A tryptophan, the very last residue of the chain, marks one end of the binding site on a bacterial DUF503 domain-containing protein. Beside it, β-strands form a largely nonpolar face, bordered by a helix that carries an arginine. The binder is a 65-residue miniprotein of three helices. All structures and outcomes here are computed rather than measured, and real binding may differ.

Target sequence: MIVAMACITLHLPENRSLKGKRSVLKSLIEKIRHRYNAAIAEVDDHDLWQQAKLGLALVSNDSQLLDAMITKIIRYIEDQHVAQVVDSQVELWHW

Starting binder: SRKELAKKIIEAMIRYFGKDAFYDIFYELVDRFLDDDDIDDLFDYDIDEQADLFEEVLDKVAERQ

The binder's first helix runs from target Trp95 and Trp93 across to Met5 and Cys7. Its second lies over target Ala39 to Val43 and reaches Arg33, while its third covers target Met1, Val3 and Val59. Each mutant is made from, and compared with, the baseline, meaning the best design so far.

It is p.Ala12Ile + p.Leu58Trp that comes first: predicted binding worsens sharply. Binder Ile12 touches target Met5 and Trp93, as alanine does. In the third helix, binder Trp58 keeps target Trp95 and reaches Met1, but gives up the leucine's packing on Val3 and Val59. The indole may be too bulky to settle against these valines, and the baseline stands.

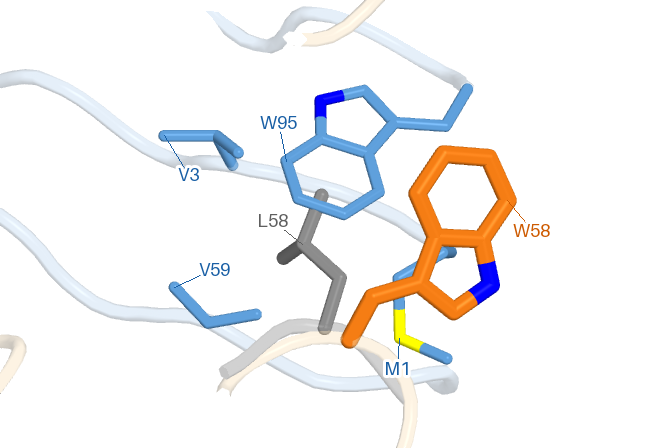
Substitution p.Leu58Trp, with the old side chain gray, the new one orange, and target Met1, Val3, Val59 and Trp95 blue. Only one of the repeated predictions is pictured each time, with dashes for its possible hydrogen bonds; the text goes by what most predictions agree on, which may be fewer bonds.

With p.Ile9Met + p.Leu58Lys in place, predicted binding falls steeply. Binder Met9 retains target Val3 and Trp93 and adds Trp95, whereas binder Lys58 finds no lasting partner. A charged amine is probably a poor replacement for leucine among nonpolar side chains. Neither substitution is kept.

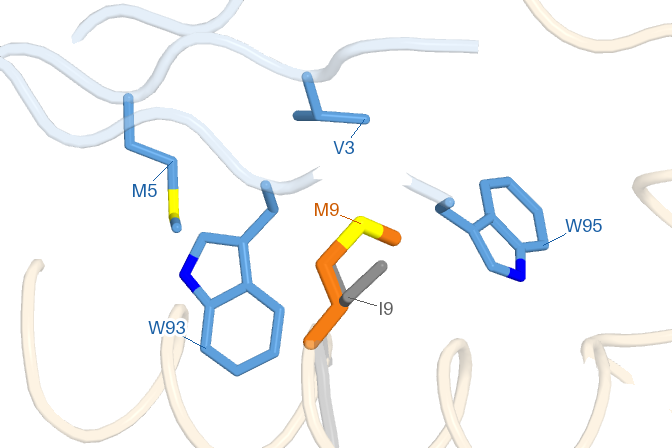
Substitution p.Ile9Met beside target Val3, Met5, Trp93 and Trp95.

After p.Ile9Val + p.Tyr16Phe, the binder is predicted to bind more loosely. Binder Val9 preserves the isoleucine's contacts and adds target Trp95. Binder Phe16 still lies on target Met5, Ala6, Cys7 and Glu91, but without a hydroxyl it loses the hydrogen bond to the Gln89 backbone. That loss plausibly contributes, and the baseline remains.

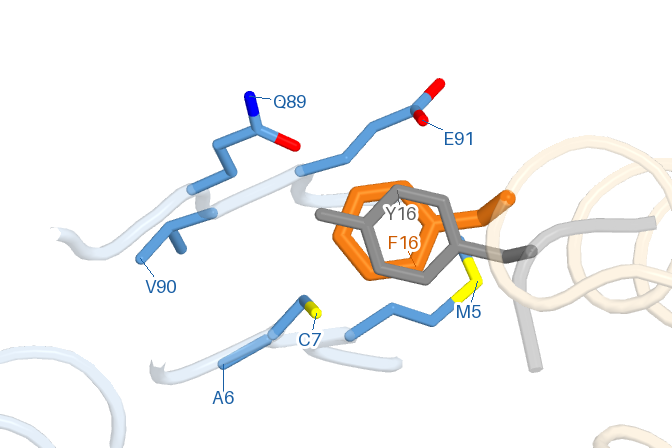
Substitution p.Tyr16Phe with target Met5, Cys7, Gln89 and Glu91.

On the matter of p.Asp24Ser + p.Gln65Ile, modelled binding suffers. Binder position 24 only grazes target Ala41 in either form. At the binder's tail, Gln65 hydrogen-bonds to target Ser60 and Asn61; isoleucine cannot, and rests on Met1, Val59 and Ser60 instead. The new packing apparently fails to repay the lost bonds, and the pair is dropped.

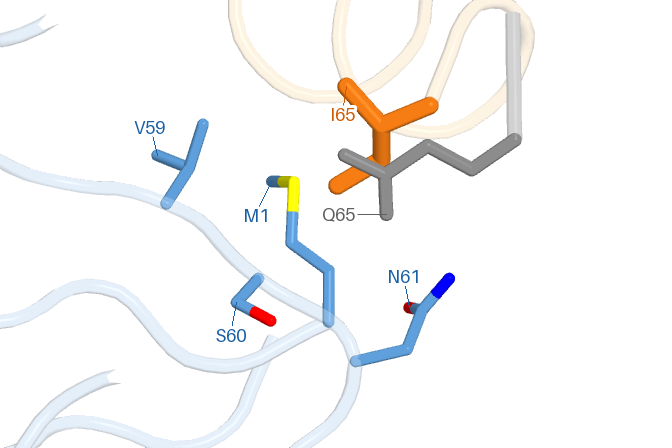
Substitution p.Gln65Ile near target Met1, Val59, Ser60 and Asn61, with the old binder superposed on the new pose.

As long as p.Arg2Asp + p.Met13Val is included, the binder is expected to fall far short of the baseline. Binder Arg2 lies against target Trp95, a contact that the short, anionic aspartate does not sustain. Binder Val13 still meets target Met5, but binder Leu5 and Lys8 part from target Trp93. The first helix seems less well seated, through either substitution or both.

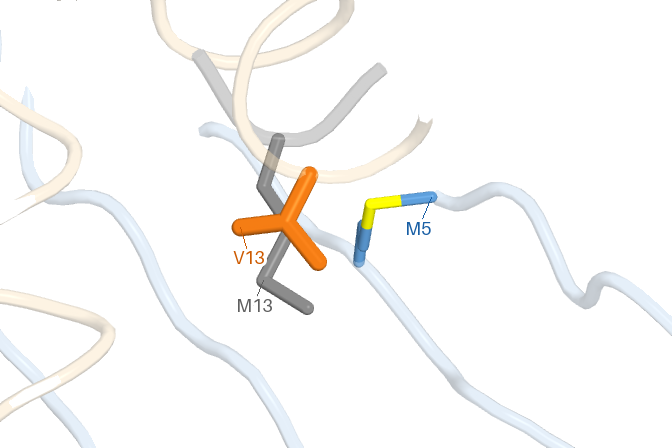
Substitution p.Met13Val against target Met5.

For p.Lys8Arg + p.Leu58Lys, the predicted consequence is much worse binding. In the baseline, binder Lys8 rests on target Trp93, and binder Leu58 on target Val3, Val59 and Trp95. The mutant cannot be placed reliably, so its contacts are unknown. It shares Lys58 with an earlier discarded mutant, which strengthens the suspicion that this patch disfavors charge.

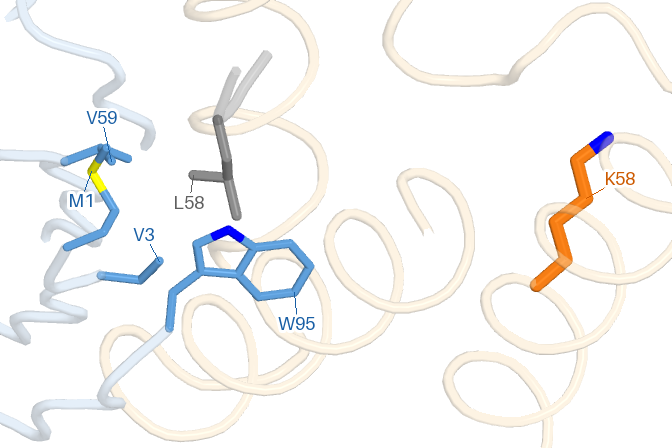
Substitution p.Leu58Lys among target Met1, Val3, Val59 and Trp95, with the mutant superposed on the earlier pose.

With p.Phe17Tyr + p.Asp24Val + p.Gln65Asn in place, computed binding falls. Binder Tyr17 keeps the ring's contacts and adds a hydrogen bond to the target Leu56 backbone, while binder Val24 settles on target Ala41. The shorter binder Asn65 touches target Asn61 but loses the glutamine's hydrogen bonds. That loss, or the cost of burying a hydroxyl, may outweigh the gains. None is retained.

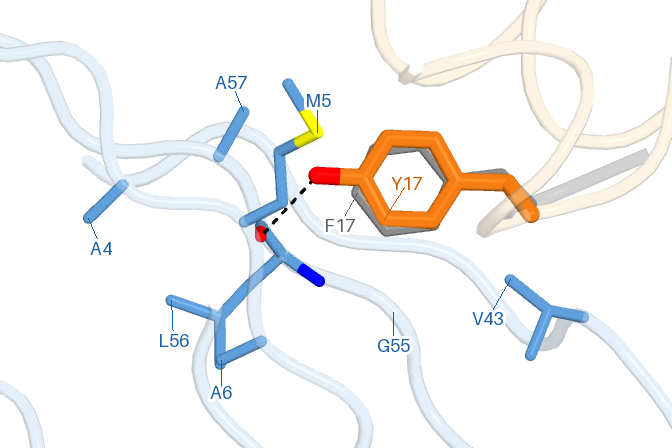
Substitution p.Phe17Tyr with target Met5, Val43, Gly55 and Leu56.

After p.Ile9Met + p.Phe17Met, the binder is expected to bind far more loosely. Binder Met9 again adds target Trp95. Where binder Phe17 spans target Met5, Val43, Gly55 and Leu56, methionine reaches only Gly55, and neighboring binder Tyr16 loses target Met5 and Ala6. A broad ring appears better suited to the space above a glycine, and the baseline keeps it.

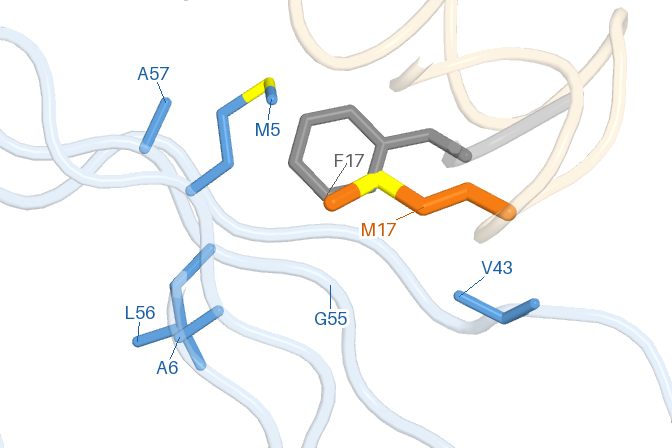
Substitution p.Phe17Met over target Met5, Val43, Gly55 and Leu56.

On the matter of p.Ile9Gly + p.Glu28Asp + p.Arg32Ile, predicted binding improves. In the second helix, binder Asp28 keeps the salt bridge to target Arg33 and, a methylene shorter than glutamate, also hydrogen-bonds to the Ile40 backbone. Binder Ile32 trades the arginine's bond to the target Asn37 backbone for packing across Asn37, Ala38 and Ala39, and removes a positive charge near Arg33.

Binder Gly9 leaves target Val3 and scarcely reaches Trp93, yet binder Tyr16 gains hydrogen bonds to the backbone of target Met5 and Cys7, and binder Phe17 gains target Ala57. Less bulk may let the first helix settle differently, although no substitution can be credited alone. All three enter the baseline.

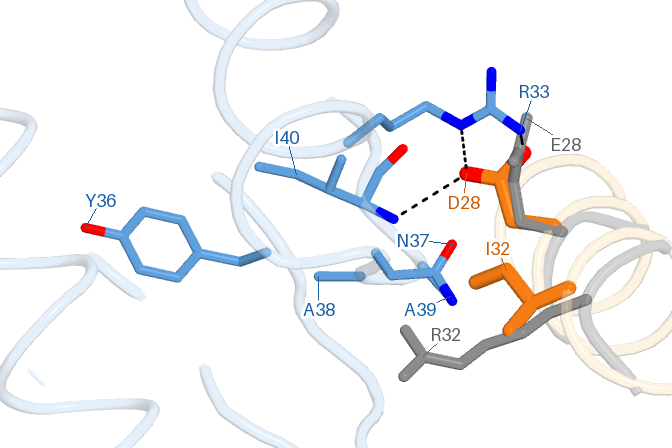
Substitutions p.Glu28Asp + p.Arg32Ile beside target Arg33, Asn37, Ala38, Ala39 and Ile40.

As long as p.Gly9Met + p.Ala12Tyr is included, the binder is predicted to underperform the baseline. Binder Met9 reaches target Val3, Met5 and Trp93, and binder Tyr12 adds packing and a hydrogen bond at target Glu91. However, binder Tyr16 loses its bond to target Cys7, and binder Leu5 leaves target Trp93. The larger side chains may gain contacts at their neighbors' expense.

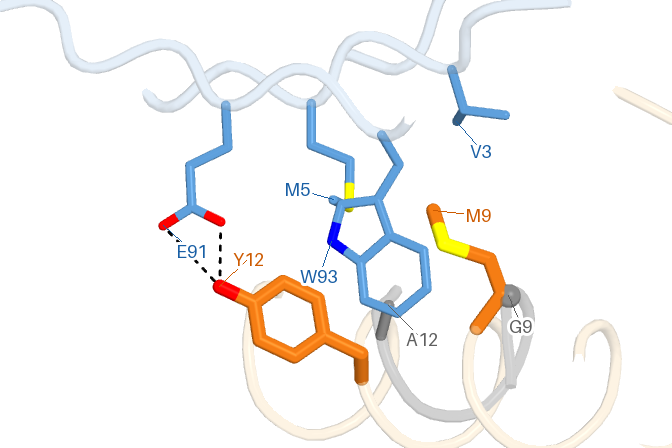
Substitutions p.Gly9Met + p.Ala12Tyr with target Val3, Met5, Glu91 and Trp93.

It is p.Arg2His + p.Ala21Arg + p.Asp28Met that is considered here: modelled binding worsens greatly. The binder shifts on the target, and its His2 only brushes target Trp95. Binder Arg21 abandons the alanine's contact with target Val43 and bonds to Gln89, but sits near the like-charged Lys53. Binder Met28 forfeits the salt bridge to target Arg33 and the bond to Ile40. Repulsion and a lost polar anchor may both count, and the baseline stands.

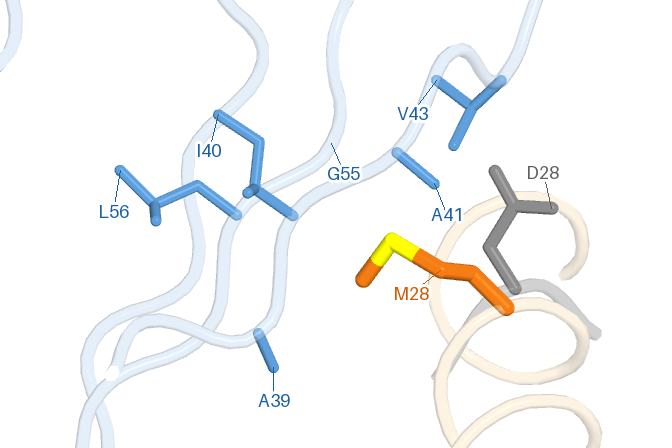
Substitution p.Asp28Met near target Ile40, Ala41, Val43 and Gly55, with the old binder superposed on the new pose.

With p.Gly9Ala + p.Asp28Glu + p.Ile32Leu in place, predicted binding falls. Binder Ala9 touches target Trp93 and Trp95. Binder Glu28 keeps the bridge to target Arg33 but not the bond to Ile40, and binder Leu32 misses target Ala39. Length and branching seem to matter even where charge and hydrophobicity are conserved, and the mutant is set aside.

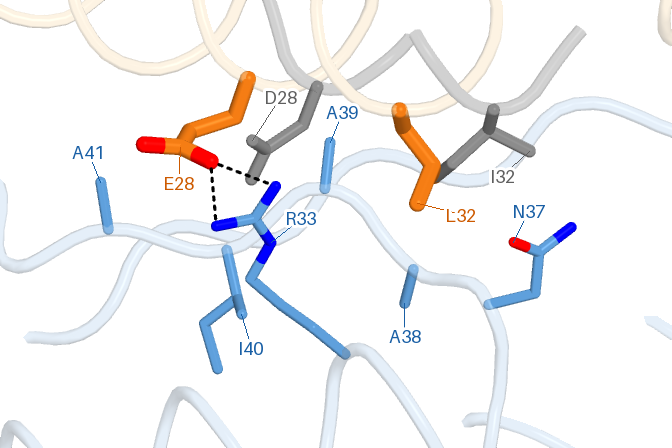
Substitutions p.Asp28Glu + p.Ile32Leu beside target Arg33, Asn37, Ala39 and Ile40.

After p.Gly9Ala + p.Ile32Gln + p.Val61Ala, the binder is predicted to hold less tightly. Binder Gln32 bonds to the target Asn37 backbone but uncovers Ala38 and Ala39, while binder Ala61 keeps target Met1 and loses Val59. Binder Ala9 meets target Trp93, and binder Tyr16 loses its bond to target Cys7. Thinner nonpolar packing is one plausible cause. The baseline is unchanged.

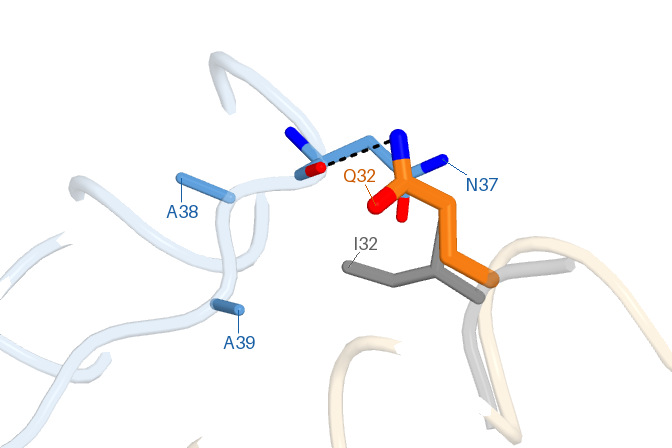
Substitution p.Ile32Gln against target Asn37, Ala38 and Ala39.

On the matter of p.Ala6Trp + p.Tyr16Val, computed binding suffers severely. No trustworthy arrangement emerges, so only the old contacts offer clues. Valine lacks the ring and hydroxyl with which binder Tyr16 engages target Met5, Cys7 and Gln89, and a tryptophan replacing binder Ala6 could crowd target Trp95. Neither is carried forward.

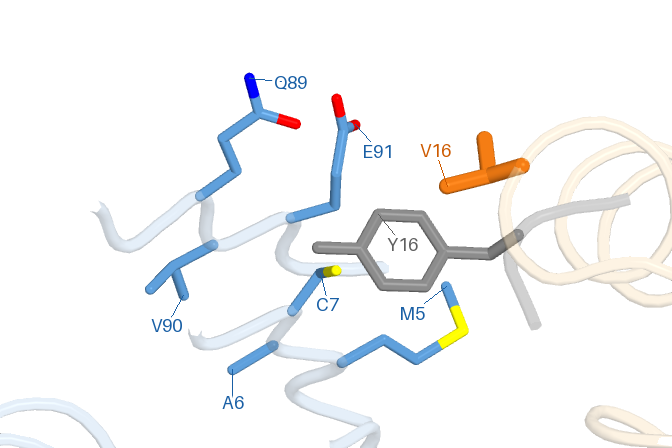
Substitution p.Tyr16Val with target Met5, Cys7, Gln89 and Glu91.

As long as p.Ala21Leu + p.Ile25Val is included, the binder is expected to trail the baseline by a wide margin. Its placement is too uncertain to yield contacts. In the baseline, binder Ala21 faces target Val43, and binder Ile25 covers target Ile40, Ala41 and Gly55. Enlarging one while shortening the other may keep the second helix from lying flat.

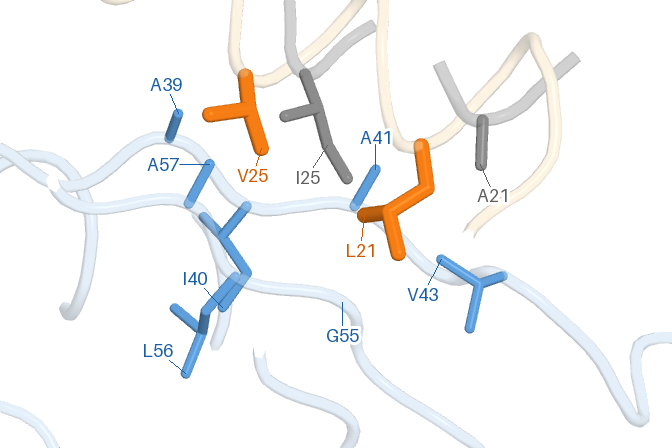
Substitutions p.Ala21Leu + p.Ile25Val over target Ile40, Ala41, Val43 and Gly55, with the mutant superposed on the earlier pose.

For p.Met13Phe + p.Leu29Met, the predicted consequence is weaker binding. Binder Phe13 extends from target Met5 to Val3 and Ala57, but binder Phe17 loses target Val43, Leu56 and Ala57, as though the rings compete for room. Binder Met29 only skims target Ala39 and Ala57, on which leucine rests. The baseline remains.

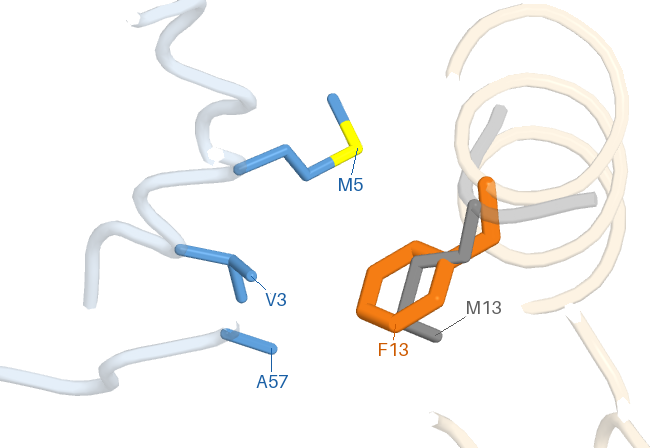
Substitution p.Met13Phe among target Val3, Met5 and Ala57.

With p.Leu5Lys + p.Lys8Glu in place, predicted binding rises. Binder Lys5 preserves the leucine's packing on target Trp93 and Trp95 and adds a hydrogen bond to the His94 backbone. Lysine suits such an edge, since its methylenes can lie along an indole while its amine reaches a carbonyl. Binder position 8 hardly meets target Trp93 before or after, though glutamate might steady Lys5 from a helical turn away. Their shares are unresolved, and both join the baseline.

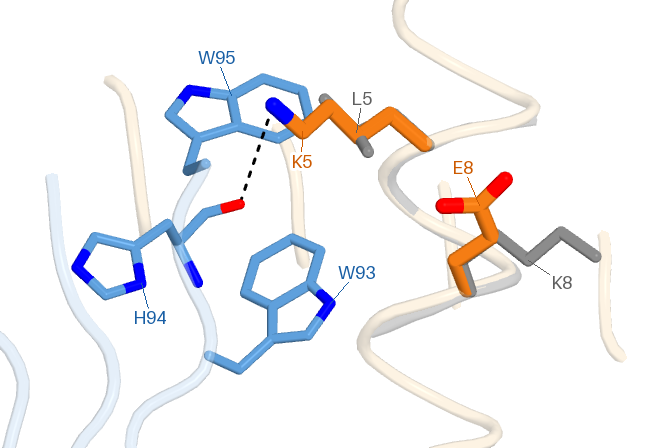
Substitutions p.Leu5Lys + p.Lys8Glu beside target Trp93, His94 and Trp95.

After p.Asp20Lys + p.Phe33Tyr, the binder is expected to bind about as before. Binder position 20 has no persistent target partner with either charge, and binder Tyr33 gains only a glancing contact with target Val59. Both seem too peripheral to matter much, and neither is adopted.

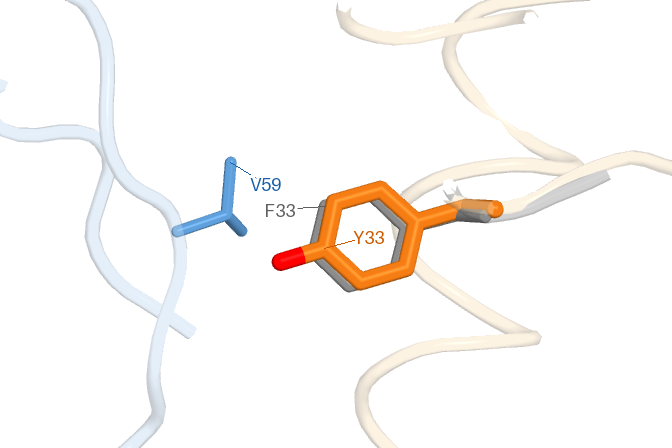
Substitution p.Phe33Tyr near target Val59.

On the matter of p.Tyr16Ile + p.Leu29His + p.Ala62Leu, modelled binding suffers heavily. The mutant has no dependable bound structure, so any explanation is tentative. Isoleucine cannot supply the side-chain hydrogen bonding of binder Tyr16, and histidine brings polarity to where binder Leu29 covers target Ala39 and Ala57. Binder Ala62 has little contact with target Met1 to lose. The baseline stands.

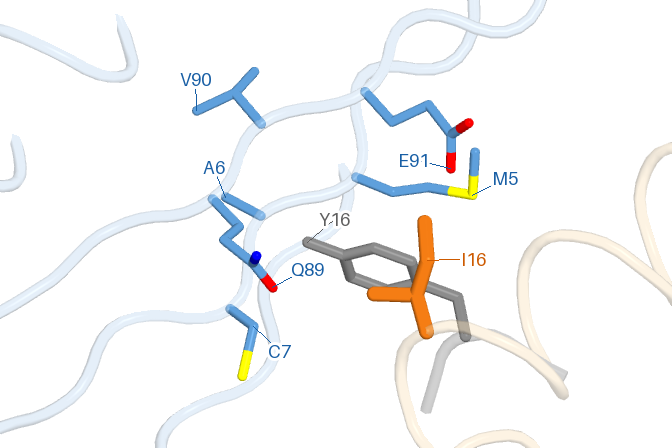
Substitution p.Tyr16Ile with target Met5, Cys7, Gln89 and Glu91.

The best design overall carries p.Leu5Lys + p.Lys8Glu + p.Ile9Gly + p.Glu28Asp + p.Arg32Ile. It is predicted to bind better than the starting design, through a confidently modelled interface.

Final binder: SRKEKAKEGIEAMIRYFGKDAFYDIFYDLVDIFLDDDDIDDLFDYDIDEQADLFEEVLDKVAERQ

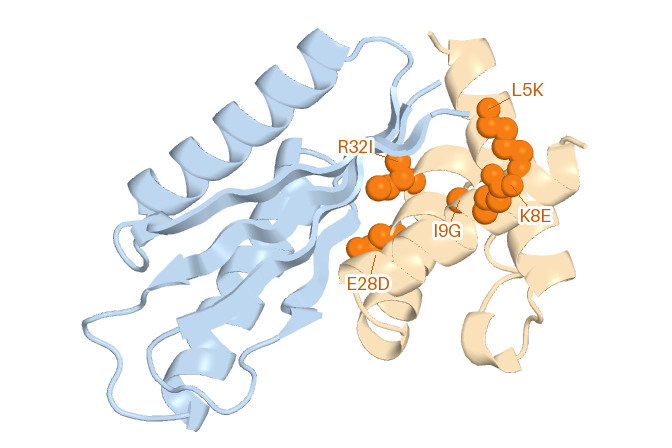
The whole final complex, with the target pale blue, the binder pale orange, and side chains that differ from the start as orange spheres.

Against this target, the predictions favor an aromatic center: binder Tyr16, hydrogen-bonded to the backbone of target Met5, Cys7 and Gln89, and binder Phe17, spread over target Gly55 and its neighbors. Along the binder's second helix they favor a small Ala21, aliphatic Ile25, Leu29 and Ile32, and a short acid at position 28 that reaches both target Arg33 and the Ile40 backbone. Around the target's terminal tryptophans they favor long basic side chains at binder positions 2 and 5, leucine at 58 and, in the company of Asp28 and Ile32, glycine at 9.

Because the substitutions arrive in groups, the cautions are inferences. The predictions disfavor charge or great bulk at binder position 58, loss of the ring at 16 or 17, larger residues at 12 and 21 and, at least in the starting design, loss of the hydrogen bonds made by Gln65. Added contacts alone do not ensure better predicted binding, especially when they displace those a neighbor already makes.